Reshaping a minibinder against an LRAT domain-containing protein

Our starting design is an 86-residue minibinder that lays its second and third helices against an LRAT domain-containing protein from Gammaproteobacteria.

Target sequence: MSFLIGPFLKSFIDNVIKDTVIPVKGSVVYCGLFGYAEHSGIYIGDNKIVHLDGSGIIEVVSPQQFIERLSGLNPAMSIYVSCNGSSATGTNTIAKRAKKMVGKSRKYHVILDNCHQFTSGCITGNFDNADNFLWMLKSTAGNKLSTNKWRVWERKYSS

Starting binder: MTDEELLKLAENGDLDKYSIPELKTILKLAYAYLMKLNRKVEFLLSAGVDENTDPEHIRLKKEAYQIIGLIKRIMKVIEKKEKEEQ

Folding the sequences together gives this model.
């Protein structure tokens, strides 16, 4: 259970009425634990995610592999999906950018050249950006992909 | 070097005038300040501020991008100077 600093009532309402969602091609996805260890990527359809791995390789993974790269021992970790209200955001253009990068490598640096920078590059087309923290990526998704909400991916069911 | 001096350096500083040891020292200070900025931004977001309207969030976001840019520039200058010493 997340603790939020701020209005208790707002946090309670958000947690009680949270909905799940199915991503669309080009949706931004992330997983993480309280902002401590965070990882992001692009959903490209067919239950596949493109991400920049810690090894520096841009690769295609399943949702389970995506979580395992971060946690290893916590298979119950949620994956969050970019949304406008109740609907997932994403475009085919973003998915195509991500697919085009598969197999390429980048120097991986926790702050300077990381997964969030790669994910933001897929949104905007500029892979030399400074969106190195998750909150920066979320801001870019808000401004460029009309994202105002992040909902848990319903991996077993249609919503 | 103070946080304000780092920001001024990020805006328009001439990094070529510093030695490699001095640049490494500035780099460490810039990383420390960036982590401080990140903690402040995460606190504000956890408190529910609106990133598009809250003046402190807007200022901290601008500063974070400036410091990331400074860090990247410093690393490029160090690489250049190390090649010139080879």
């Amino acid at each position: 259970m997340s603790f939020l600093i701020g209005p208790f009532l707002k946090s309670f309402i958000d947690n009680v009425i949270k909905d799940t969602v199915i991503p669309v091609k080009g949706s931004v996805v992330y997983c993480g634990l309280f902002g401590y260890a965070e990882h992001s990527g692009i959903y490209i359809g067919d239950n596949k995610i493109v991400h920049l791995d810690g090894s520096g390789i841009i690769e295609v993974v399943s949702p389970q592999q995506f979580i395992e790269r971060l946690s290893g021992l916590n298979p119950a970790m949620s994956i969050y999906v970019s949304c406008n209200g109740s609907s997932a955001t994403g475009t085919n253009t973003i998915a195509k950018r991500a697919k085009k990068m598969v197999g390429k490598s980048r120097k991986y640096h926790v702050i300077l050249d990381n997964c969030h920078q790669f994910t933001s590059g897929c949104i905007t087309g500029n892979f030399d950006n400074a969106d190195n923290f998750l909150w920066m990526l979320k801001s870019t998704a808000g401004n460029k992909l009309s994202t105002n909400k992040w909902r848990v991916w319903e991996r077993k069911y249609s919503s | 070097m103070t946080d304000e001096e780092l920001l001024k350096l990020a805006e328009n500083g001439d990094l070529d005038k510093y030695s490699i040891p001095e640049l490494k020292t500035i780099l460490k200070l810039a990383y420390a300040y960036l982590m401080k900025l990140n903690r402040k931004v995460e606190f504000l977001l956890s408190a529910g501020v609106d990133e598009n309207t809250d003046p402190e969030h807007i200022r901290l976001k601008k500063e974070a991008y400036q410091i990331i840019g400074l860090i990247k520039r410093i690393m490029k200058v160090i690489e250049k100077k190390e090649k010139e010493e080879q």

Binder residues N38, V41, L45, K61 and A64 gather around the target's W135, while others reach target I111, L112, A130 and F133. All structures and outcomes here are a model's predictions, and none is a laboratory measurement. Each step swaps binder residues in the baseline, the best design so far.

Binder N38 rests on target F133 and hydrogen-bonds to W135, while Y65 touches A130 and M136 and hydrogen-bonds to D131. Do N38Y and Y65L tighten or loosen the modelled complex? They loosen it greatly, leaving no reliable pose. Tyrosine may crowd the asparagine's place, and leucine cannot make the side-chain hydrogen bond.

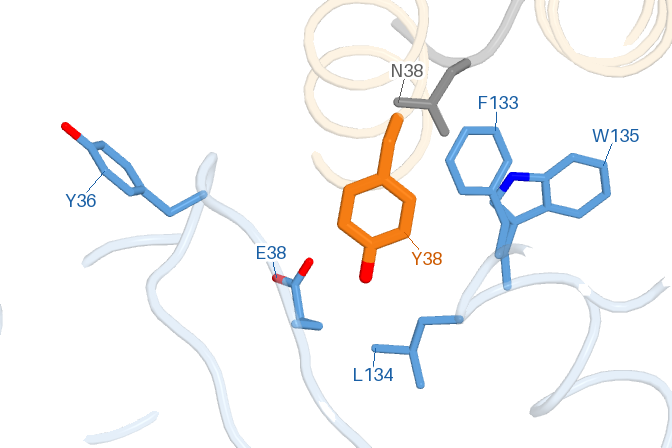
N38Y beside target F133 and W135, with the old side chain gray, the new one orange and target residues blue. Dashes in these pictures mark polar contacts in a single prediction; the text counts only contacts that most of the models share.

Binder E42 grazes target W135, and E51 touches and hydrogen-bonds to S139. How does predicted binding shift, if at all, with E42D and E51D? It shifts downward, and the placement becomes uncertain. Both swaps preserve charge, so shorter reach is a possible cause.

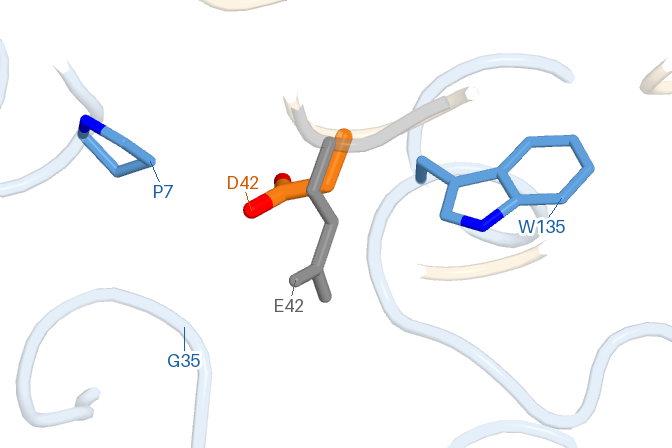
E42D with target P7, G35 and W135.

Binder Y31 lies against target I111, and K61 leans on W135 while hydrogen-bonding to S139. Is predicted binding better after Y31V and K61R, or not? Better, yes, and this becomes the baseline. The new residues keep the same partners, so contacts alone do not explain the gain, though arginine's flat, charged end may suit the tryptophan ring.

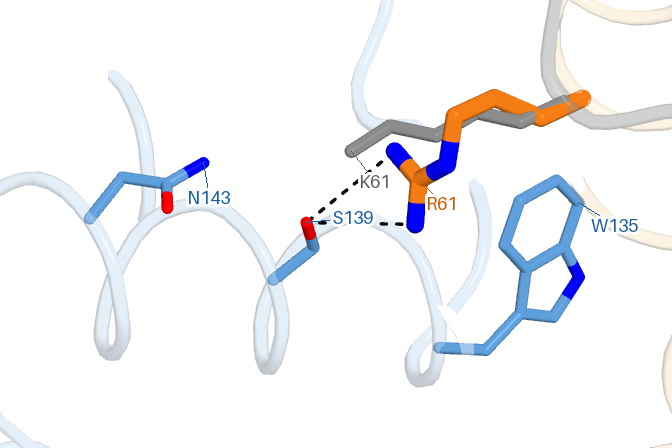
K61R with target W135, S139 and N143.

Binder V41 touches target W135, and E51 contacts S139. In the model, do V41M and E51A strengthen or weaken the complex? They weaken it sharply, and no dependable arrangement emerges. Methionine may be too long beside the tryptophan, while alanine gives up a hydrogen bond.

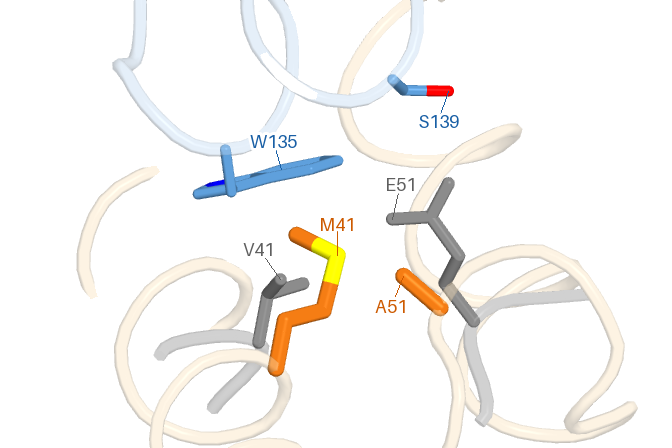
V41M and E51A with target W135 and S139.

Binder L34 sits on target F133, and H57 only brushes W135. Can you tell which way predicted binding moves, if it moves, with L34M and H57R? Far downward, with the binder's position unresolved. Branched leucine may fit the phenylalanine better than flexible methionine, but the arginine could equally be responsible.

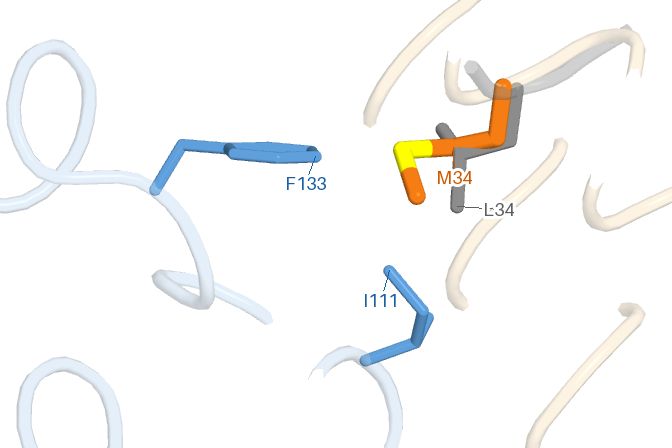
L34M with target I111 and F133.

Binder R61 contacts target W135 and S139, and Y65 contacts A130, D131 and M136. Do R61E and Y65W improve predicted binding, or not? They make it much worse, and the model cannot settle on a pose. Reversing the charge near target D131 and enlarging the neighbouring ring could each disturb the fit.

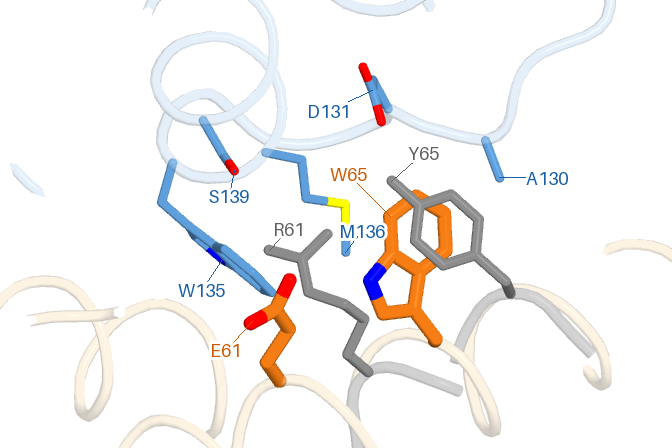
Y65W and R61E with target A130, D131, W135, M136 and S139.

Binder I68 touches target A130 and M136, while M75 has no stable partner in this baseline. Do I68V and M75Q tighten or loosen the computed complex? They tighten it, and both carry forward. V68 keeps A130, and Q75 meets target L112. Binder K72 and K76 form salt bridges with target D128, and Y65 gains W135, although Y65 loses its bond to D131 and E51 leaves S139. The binder seems to settle differently, perhaps helped by those charge pairs.

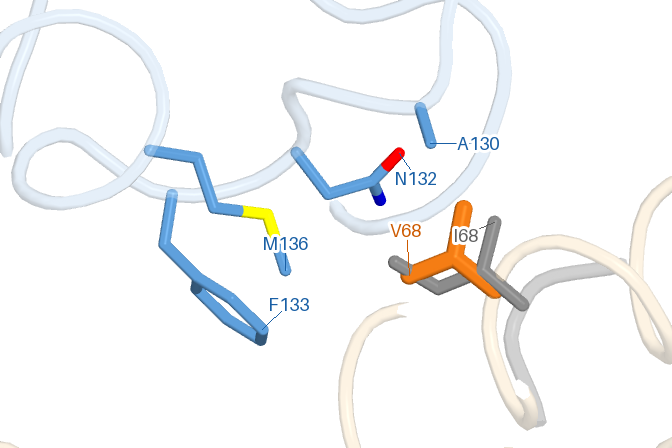
I68V with target A130, N132, F133 and M136.

Binder L45 rests against target W135, and S46 makes no lasting contact. What happens to predicted binding with L45I and S46A? It rises, giving a new baseline. I45 touches target F34 as well as W135, and A46 skims F34, while binder Y65 leaves A130. Nonpolar side chains plausibly suit this aromatic edge of the site.

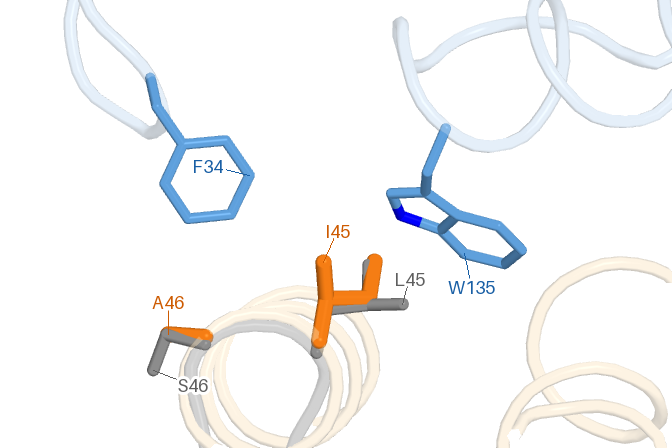
L45I and S46A with target F34 and W135.

Binder A32, I67 and G69 all lack steady contact with the target. Is binding expected to be better after A32P, I67T and G69R, or not? Better, yes, and all three stay. R69 reaches target A130, while P32 and T67 remain uninvolved. Binder A46 settles onto target F34, and K72 trades its D128 salt bridge for a hydrogen bond to N132. Arginine's reach may help, but the swaps are not tested separately, and proline's place in a helix is unexplained.

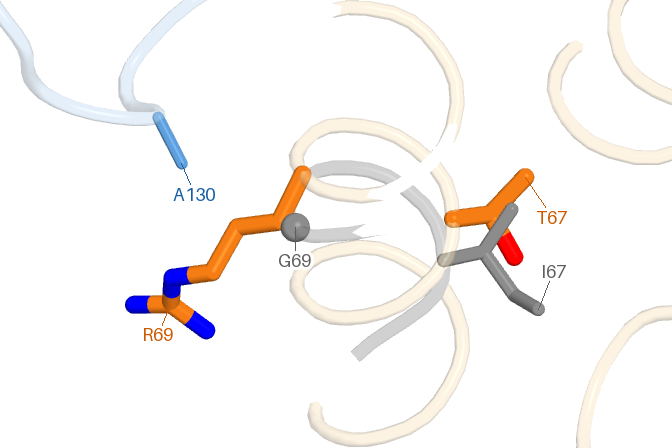
G69R and I67T with target A130.

Binder R61 now leans on target W135, and Q75 on V110. Do R61Y and Q75E draw the modelled complex tighter or looser? Looser, so the baseline stands. Y61 touches target W135, M136 and S139, and E75 hydrogen-bonds to H109. Yet binder Y65 exchanges W135 for A130, and A46 leaves target F34. The new contacts may come at the expense of more useful ones.

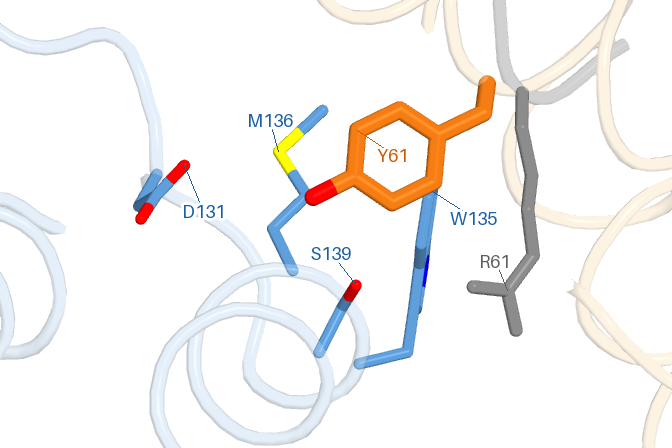
R61Y with target D131, W135, M136 and S139.

Binder V41 touches target W135, and A46 touches target F34. How, if at all, do V41F and A46M shift predicted binding? It falls steeply. Both larger residues keep their partners, and binder Y65 regains A130 and D131, but I45 loses W135. Extra bulk probably pushes this end of the helix out of its close fit.

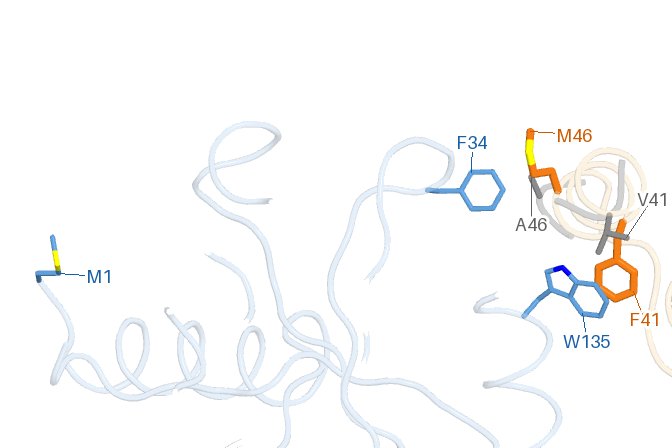
A46M and V41F with target M1, F34 and W135.

Binder V68 contacts target A130, Q75 contacts V110, and V77 has no regular partner. Is predicted binding better after V68I, Q75R and V77T, or not? Not better; it is about the same, and we keep the baseline. I68 adds target N132, F133 and M136, while R75 pairs with D113 but approaches the like-charged K107. T77 stays uninvolved, and the binder's A46 and K72 lose their contacts with target F34 and N132. Gains and losses may cancel.

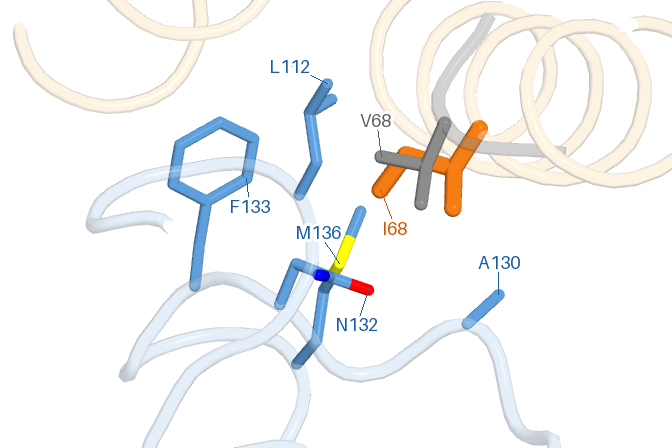
V68I with target L112, A130, N132, F133 and M136.

Binder R61 and Y65 both touch target W135, and Y65 also touches M136. In the model, do R61H and Y65L tighten or loosen the complex? They loosen it markedly. H61 keeps W135, but L65 holds only M136, and binder A46 slips off target F34. Shorter side chains likely leave the tryptophan less well covered.

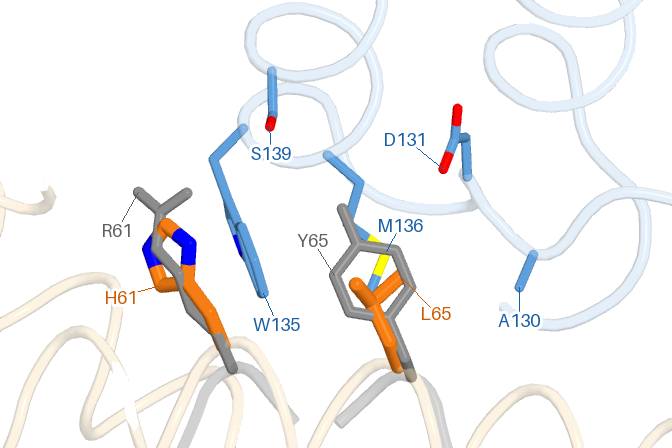
Y65L and R61H with target A130, D131, W135, M136 and S139.

Binder N38 lies on target F133 and hydrogen-bonds to W135, which A64 also touches. Where does predicted binding go with N38F and A64E? Far down, without a trustworthy pose. Phenylalanine cannot supply that hydrogen bond, and glutamate probably forces bulk and charge into a snug nonpolar spot.

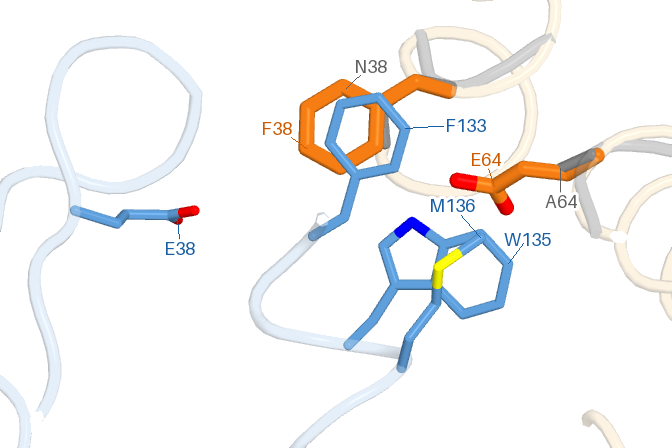
N38F and A64E, laid onto the earlier design's pose, with target E38, F133, W135 and M136.

Binder M35 rests on target F133, while V41 and R61 flank W135. Do M35L, V41L and R61Y make for better predicted binding, or not? It is much worse, and the docking is uncertain. Leucine, like methionine and phenylalanine before it, may be too large at position 41, though each arrives with other swaps.

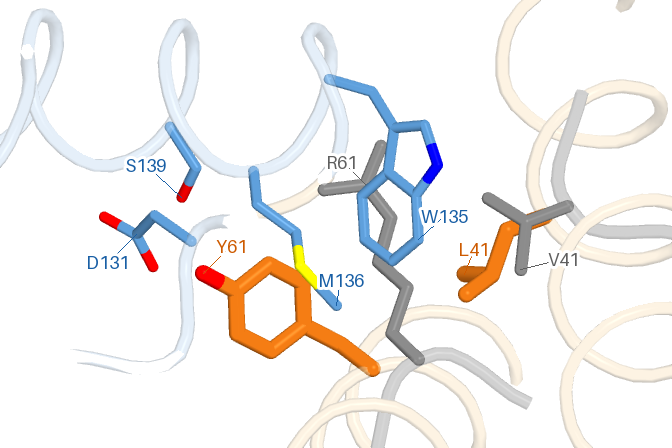
R61Y and V41L with target D131, W135, M136 and S139.

Binder A64 sits against target W135, and Y65 spans W135 and M136. Do A64D and Y65L firm up or loosen the computed complex? They loosen it considerably. D64 touches target F133 and W135, and L65 again keeps only M136. Burying an acid between aromatic rings is probably costly, as may be losing the tyrosine's cover.

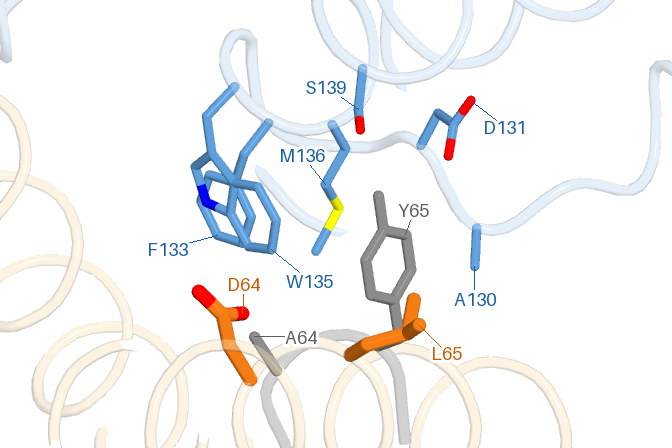
Y65L and A64D with target A130, D131, F133, W135, M136 and S139.

The best design is therefore the baseline carrying Y31V, A32P, L45I, S46A, K61R, I67T, I68V, G69R and M75Q. Its predicted binding is far better than the start's, and its modelled interface is confident.

Final binder: MTDEELLKLAENGDLDKYSIPELKTILKLAVPYLMKLNRKVEFLIAAGVDENTDPEHIRLRKEAYQTVRLIKRIQKVIEKKEKEEQ

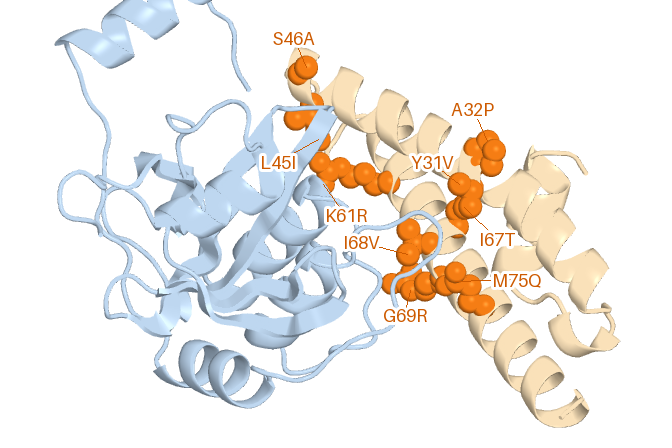
The final complex, with the target pale blue, the binder pale orange and side chains that differ from the start as orange spheres.

What does this target want? The predictions favor a close fit around its W135: small nonpolar binder residues at V41 and A64, branched I45, long, positive R61, tyrosine at 65 and a hydrogen bond from N38. Binder L34 and M35 give nonpolar cover to target F133, L34 and I71 meet target I111, and little A46 meets target F34. Along the target's loops, the favored design sets V68 and R69 against A130 and neutral Q75 against V110, with lysines at 72 and 76 for N132 and D128.

Because the swaps come in groups, the cautions are inferences. The predictions favor avoiding extra bulk at binder position 41, aromatic rings at 38, acids at 64 and replacements for R61 or Y65. Added contacts appear to be worth little when they disturb the packing around target W135 and F34.